How do you grip a surface that is comfortable in water? This site on an HNH endonuclease from Streptosporangiaceae is crowded with glutamates, mixed with arginines and small nonpolar patches. Covering a charged group costs it some of its water, and a binder has to repay that cost.

The target sequence: MTVTHDGDAGVPGSLAKVLADVTAERMAQDALWGMQALPDGTGGEHRTAESDRARDETEAAARRGALTWRHVLVEEVLEALAESDPVRLRAELIQVAAVAVKWSQALDRRT

Our starting minibinder, 89 residues long: DPLDRISRLIDEAESPEELIRLARFVAAAYAGGGGGSGEFVDYDEFRSVLSDQAFFVYARKARRRMMRLAIDDPEAQRELDDVFADHLN

The two are predicted to dock like this:
């Protein structure tokens, strides 16, 4: 029982392992491209409609017992892409990262 | 359909307190404890169709709604998370 909800999902160190891999990739990206300045490109009515459809699809899949990691990740990404407020966008991007990390941990458990 | 009704109630909640009350109803139905009235949906009908996947989706919907309602209220956010954590394995 993981009473503390420490993010390791019952496998000690699994969260830290994936986060170390993410850190290594971020450092590699900086070594290749350095600091980048890009506009967000998020928000707008079209993006909101996309996120709404992704939420509907996720709910429908869950009703069928067919929910997948793809549904969860796509929904969270589209939620982030629909945000034009920087504070809310940052929060959504952390959620996107957390889903990817949790999915990676699930893959590690299976392999 | 009780799943659709609950989904809409989560999306339309107007305060953290309302959302937490709804989350407690959902979590109670999932855990098989006391809850359930005719106010939201028929408890027994809802409980009979509330799968693990549907519960997970509701928890995610509720957390997203809480961030819309109270992004700067970590106490309300933690209270909501505790509701779902208390009724998971």
């Amino acid at each position: 029982m993981t009473v503390t909800h420490d993010g390791d999902a019952g496998v000690p160190g699994s969260l830290a392992k994936v986060l170390a891999d993410v850190t290594a990739e971020r450092m590699a990206q900086d070594a290749l491209w350095g600091m980048q300045a890009l506009p967000d490109g998020t928000g707008g009515e079209h993006r909101t409609a996309e996120s709404d459809r992704a939420r509907d699809e996720t709910e429908a899949a869950a009703r069928r017992g067919a929910l997948t990691w793809r549904h969860v990740l796509v929904e969270e990404v589209l939620e982030a892409l629909a945000e034009s407020d920087p504070v809310r966008l940052r929060a959504e991007l952390i959620q996107v990262a957390a889903v990817a990390v949790k999915w990676s941990q699930a893959l590690d458990r299976r392999t | 359909d009780p799943l659709d009704r609950i989904s809409r109630l989560i999306d339309e909640a107007e305060s953290p307190e309302e959302l937490i009350r709804l989350a407690r109803f959902v979590a109670a139905a999932y855990a098989g404890g006391g809850g359930g009235s005719g106010e939201f949906v028929d408890y027994d009908e809802f409980r009979s169709v509330l799968s693990d996947q549907a519960f997970f989706v509701y928890a995610r919907k509720a957390r997203r709604r809480m961030m819309r309602l109270a992004i700067d209220d970590p106490e309300a956010q933690r209270e909501l998370d505790d509701v779902f954590a208390d009724h998971l394995n």

Every structure and binding effect here is inferred by computation, and none is measured.

The binder initially lays its fourth helix across the site. Its Q53, F56 and V57 cover the region around target A62, L67 and V72, while its R60, K61, R64 and R68 pair with glutamates. Binder D1, L3 and D4 gather around target R63.

Suppose we need a binder at least as good as this one. Does R60N+R68E clear that bar?

Prediction: No, it falls short. Binder R60 rests on target V72 and pairs with E76, and binder R68 pairs with target E83. Asparagine has no charge and glutamate has the opposite one, so lost attraction is a plausible cause, but the variant cannot be placed reliably on the target.

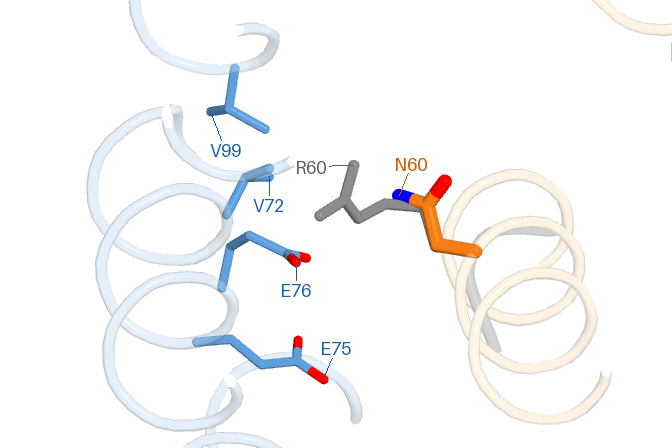
R60N beside target V72, E75, E76 and V99, with the old side chain gray, the new one orange and target residues blue. Each close-up shows one of several predicted models, with close polar atoms joined by dashes; some don't hold up in repeat predictions, and the text doesn't count them.

Would you expect M67R to loosen the binder's hold?

Prediction: No, it tightens it. On the fourth helix, methionine offers only a backbone hydrogen bond to target R88. Arginine keeps that bond, forms salt bridges with target E76 and E92, and lies against Q95. Its long, positive side chain apparently suits this acidic stretch. We carry M67R forward.

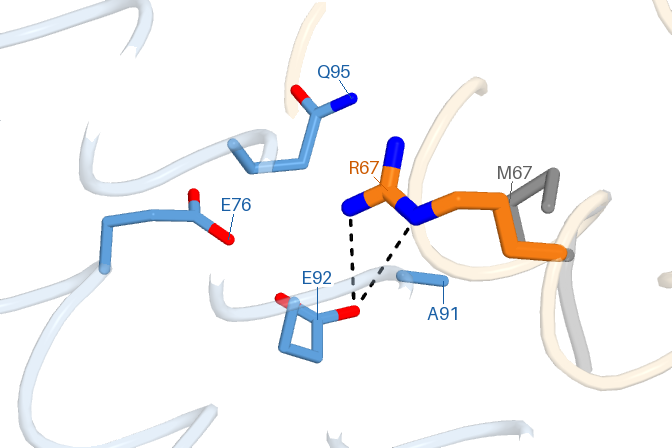
M67R among target E76, A91, E92 and Q95.

Can we order Q53H+R64N without worrying about losing binding?

Prediction: No, binding likely drops sharply. Binder Q53 hydrogen-bonds to the backbone of target A66 and L67, and binder R64 bridges target E75, E76 and E79. Histidine changes the bonding geometry, and asparagine is short and neutral. Either could be responsible, and no dependable bound structure emerges.

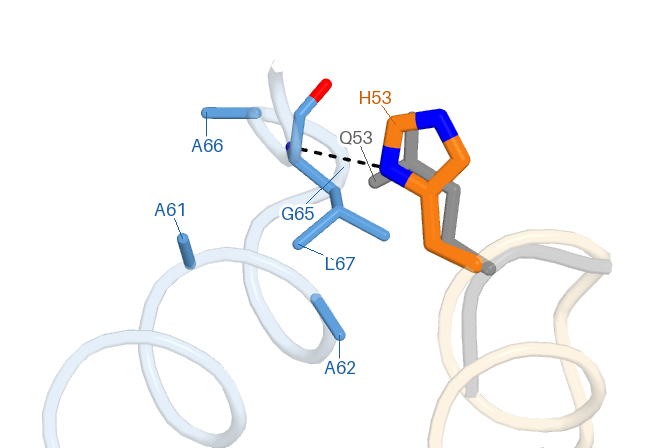
Q53H beside target A62, G65, A66 and L67.

Were the binder to carry Y58F+I71F+N89Q, how would it fare against the best design so far?

Prediction: Likely on par. In a binder loop, F71 touches target V87 and R88 as isoleucine does, and also reaches A91. Meanwhile, binder R68 loses its backbone hydrogen bond to target R88, and neither F58 nor Q89 makes lasting contact. Gains and losses may cancel, and we leave this set behind.

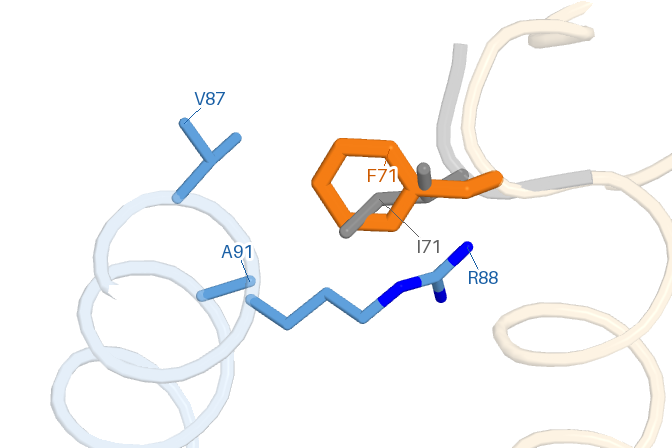
I71F next to target V87, R88 and A91.

Does S7D+Q53Y+R68E retain less affinity than the best design so far?

Prediction: Yes, far less. With no trustworthy placement, we must reason from the old contacts. Binder S7 hydrogen-bonds to target E59 and binder R68 pairs with target E83, so acids at these positions would face acids. Tyrosine may also fit poorly where glutamine holds the target's loop.

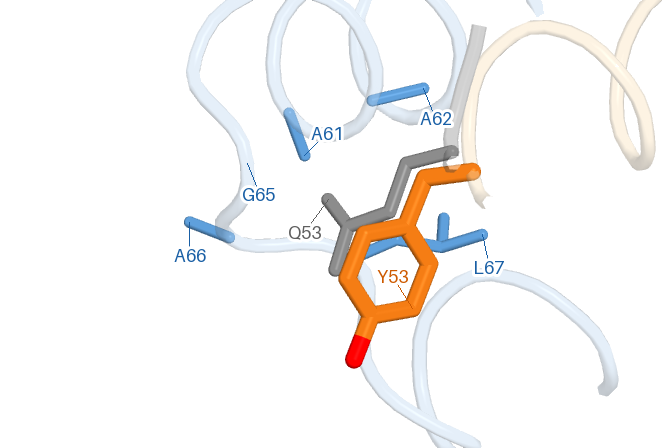
Q53Y beside target A62, G65, A66 and L67.

What verdict would you give K61D+A85S?

Prediction: Unfavourable; binding goes down. Binder K61 forms a salt bridge with target E59, whereas aspartate puts negative charge near both E59 and E75. Binder S7 also loses its hydrogen bond, although D11 gains a salt bridge with target R55. Since binder position 85 makes no steady contact either way, repulsion at 61 is the likelier cause.

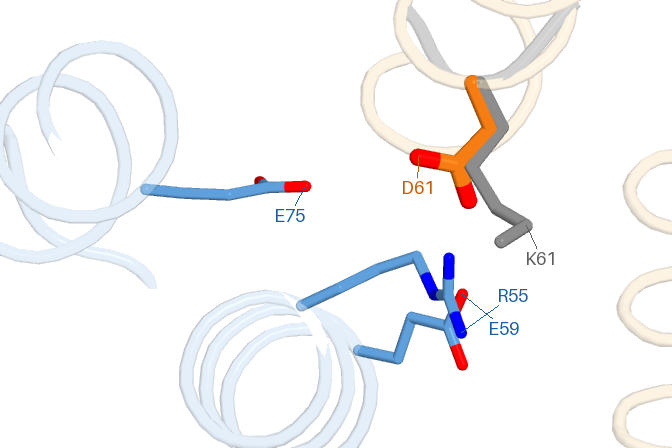
K61D among target R55, E59 and E75.

Does R67F at least match the best design so far?

Prediction: No, it falls far short. The backbone hydrogen bond to target R88 survives, but the salt bridges to E76 and E92 and the contact with Q95 vanish. This step isolates one position, and it suggests that nonpolar bulk cannot stand in for arginine's charged tip.

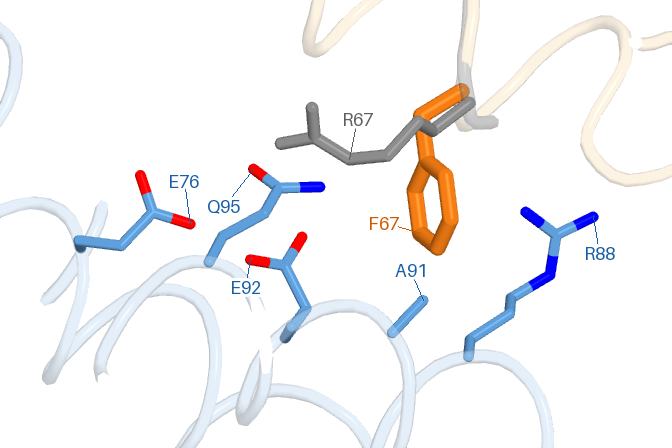
R67F with target E76, R88, A91, E92 and Q95.

Would you expect R64K+R67M to weaken the grip?

Prediction: Yes, it loosens. Binder K64 still pairs with target E76 and E79, exchanging E75 for E92. Methionine at 67 gives up arginine's salt bridges. Undoing the earlier gain could explain the decline, so we cannot say whether the lysine itself costs anything.

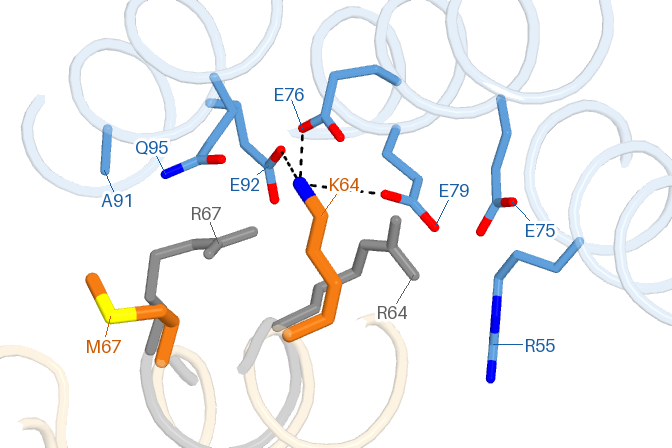
R64K+R67M facing target E75, E76, E79, E92 and Q95.

Could we order V57W and count on keeping our binding?

Prediction: No, binding likely drops. The binder's valine nestles against target E59 and A62, and tryptophan extends that reach to R55, T58 and E75. Binder K61 stops resting on target E59, but the contacts do not clearly explain the loss. Perhaps the large ring screens charged groups from water without repaying them.

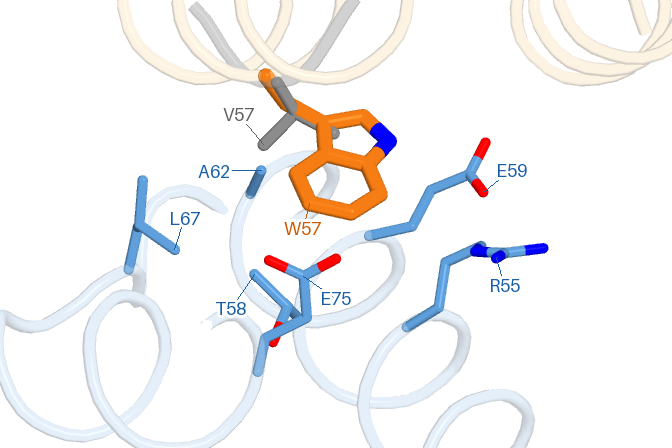
V57W with target R55, T58, E59, A62 and E75.

How would a binder carrying F55Y+L88V compare with the best design so far?

Prediction: Likely about the same. Neither position 55, on the binder's fourth helix, nor 88, in its tail, engages the target steadily before or after. That probably explains why these modest replacements are tolerated. Neither is kept.

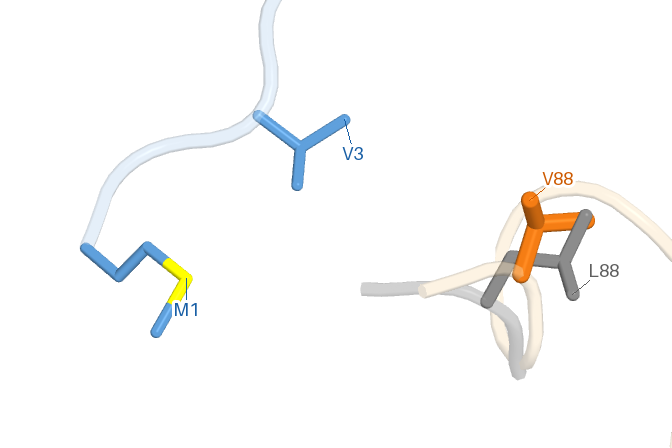
L88V with target M1 and V3.

Does V49I+A54R+R67F leave us with less affinity?

Prediction: Yes, much less. Binder V49 has no lasting target contact, and A54 only grazes target A62. The variant finds no convincing bound arrangement, so the roles of those replacements stay unclear. R67F, which removes the partner of target E76 and E92, is predicted to be very costly even alone.

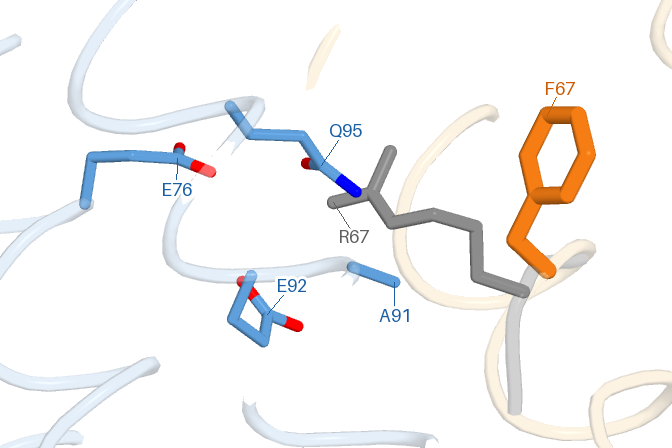
R67F near target E76, A91, E92 and Q95.

What is your verdict on Q53M+R67Q+R68T?

Prediction: Strongly unfavourable; binding goes well down. Methionine cannot reproduce glutamine's hydrogen bonds to the target backbone, and neutral residues at binder 67 and 68 cannot form salt bridges with target E76, E92 or E83. This is chemical inference, since the modelled complex is too uncertain to read.

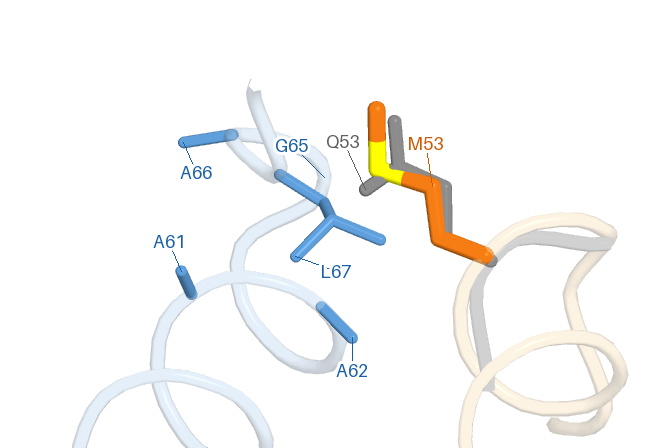
Q53M beside target A62, G65, A66 and L67.

We still need to equal the best design so far. Does F46L+A54V+N89Q clear the bar?

Prediction: Yes, and surpasses it. Valine at binder 54 settles against target A62, which alanine merely brushes. Nearby, binder V57 gains contact with target T58, and binder Y58 leans on target E59 as K61 ceases to. Binder L46 and Q89 make no steady contact. Snugger packing is a reasonable explanation, though no replacement is isolated, and all three go forward.

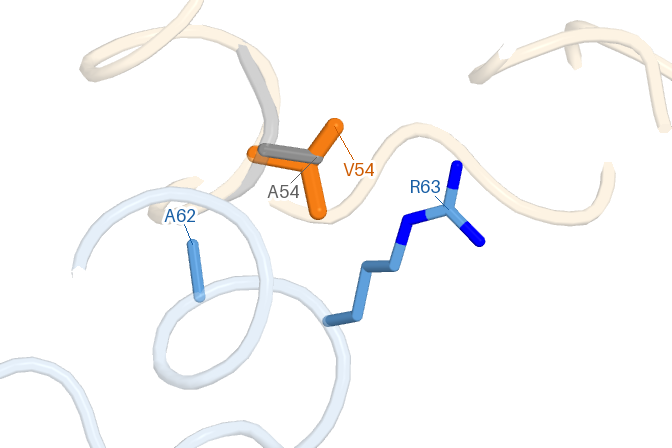
A54V beside target A62 and R63.

Should R67S+I71R loosen the hold?

Prediction: Yes, greatly. Serine at binder 67 keeps none of arginine's contacts. At binder 71, arginine gains a salt bridge with target D85, but abandons isoleucine's packing against V87 and R88 and brings positive charge near the latter. Binder R68 also loses its backbone hydrogen bond. The new pairing seems poor compensation.

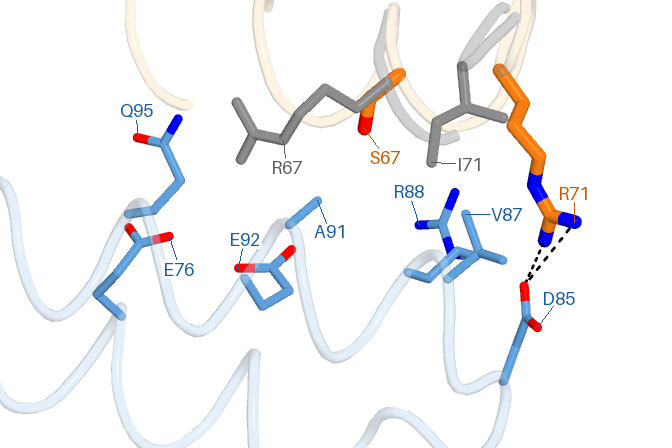
R67S+I71R with target E76, D85, V87, R88 and E92.

Can we order Y58F+D81N without fear of weaker binding?

Prediction: Yes, binding should improve. Removing the hydroxyl at binder 58 ends its contact with target E59, and position 81, on the fifth helix, has no steady target partner in either form. The contacts do not explain this gain. Both replacements are kept.

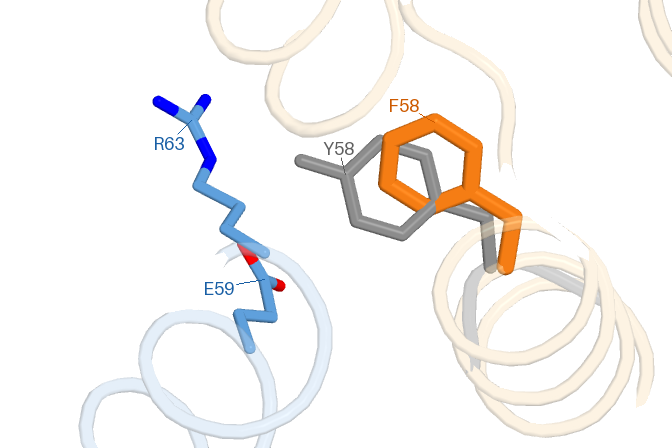
Y58F with target E59 and R63.

Were we to introduce L3F+R63P+R64A, how would the binder fare?

Prediction: Likely worse than the best design so far. Binder F3 adds contact with target E59, but A64 forfeits the salt bridges to target E75, E76 and E79, and binder V57 loses much of its packing. Proline replaces a binder arginine that only skims target Q95, yet it may distort the fourth helix. Both charge and shape could contribute.

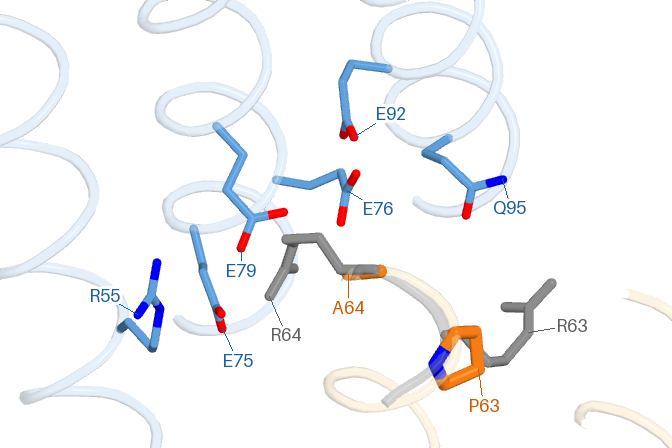
R63P+R64A opposite target R55, E75, E76, E79 and Q95.

Does R64K+R67F+R68D retain less affinity than the best design so far?

Prediction: Yes, it retains less. Binder K64 pairs with target E76, E79 and E92, while F67 lies against target R88 and A91. Binder position 68, now acidic, switches its salt bridge from target E83 to R88. Every new residue finds a partner, but together they apparently offer less than the arginines do.

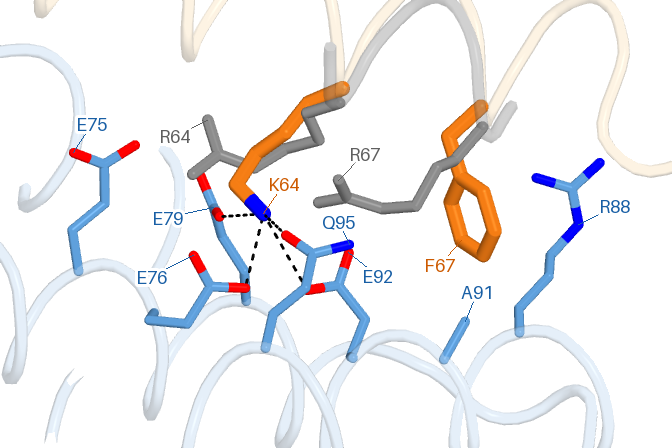
R64K+R67F among target E76, E79, R88, A91 and E92.

And what verdict would you give R67F+R68D?

Prediction: Unfavourable; binding goes down. Binder D68 again pairs with target R88, but F67 keeps only its backbone hydrogen bond, and binder R60 and I71 slip off target V72 and V87, respectively. The drop is milder than for R67F alone, which might reflect compensation by the aspartate, although the parent designs differ.

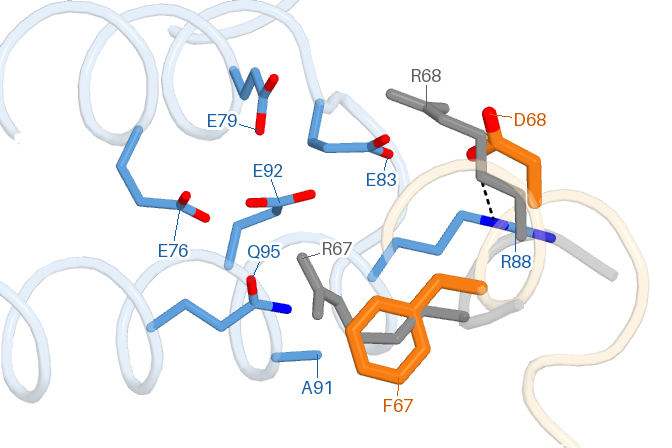
R67F+R68D with target E76, E83, R88 and E92.

The best design overall carries F46L+A54V+Y58F+M67R+D81N+N89Q. It is predicted to bind far better than the starting design, and its interface is modelled with confidence.

Its sequence: DPLDRISRLIDEAESPEELIRLARFVAAAYAGGGGGSGEFVDYDELRSVLSDQVFFVFARKARRRMRRLAIDDPEAQRELNDVFADHLQ

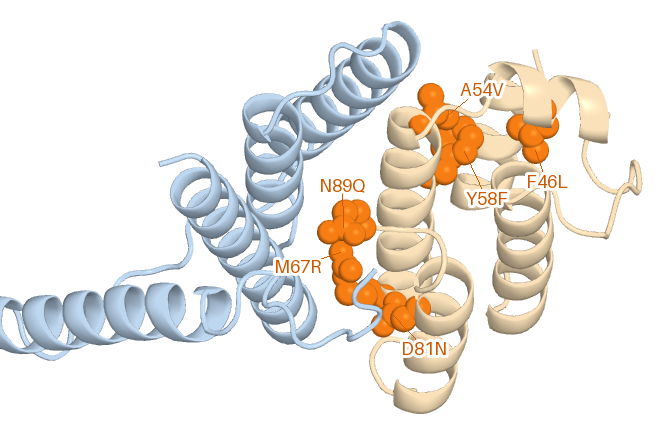
The final complex, with the target pale blue, the binder pale orange and side chains that differ from the start as orange spheres.

So what does this target want? The predictions favor a helix that presents long, positive side chains to its glutamates. The clearest case is binder R67, which reaches target E76 and E92. Binder R60, R64 and R68 extend the pattern across target E75, E76, E79 and E83, although their support comes only from combined replacements.

Around that charged centre, the favored design fits closely. Binder Q53 offers an amide to the backbone of target A66 and L67. Compact valines at binder 54 and 57 sit against target A62, binder F56 covers target L67 and V72, and a nonpolar residue at binder 71 meets target V87 and R88. Binder D1 and D4 pair with target R63, though no step tests them.

The predictions argue against removing the interface arginines, pointing acids at the target's glutamates, or putting tryptophan at binder 57. They favor side chains matched to their neighbours in charge and size over those that simply touch more of the target.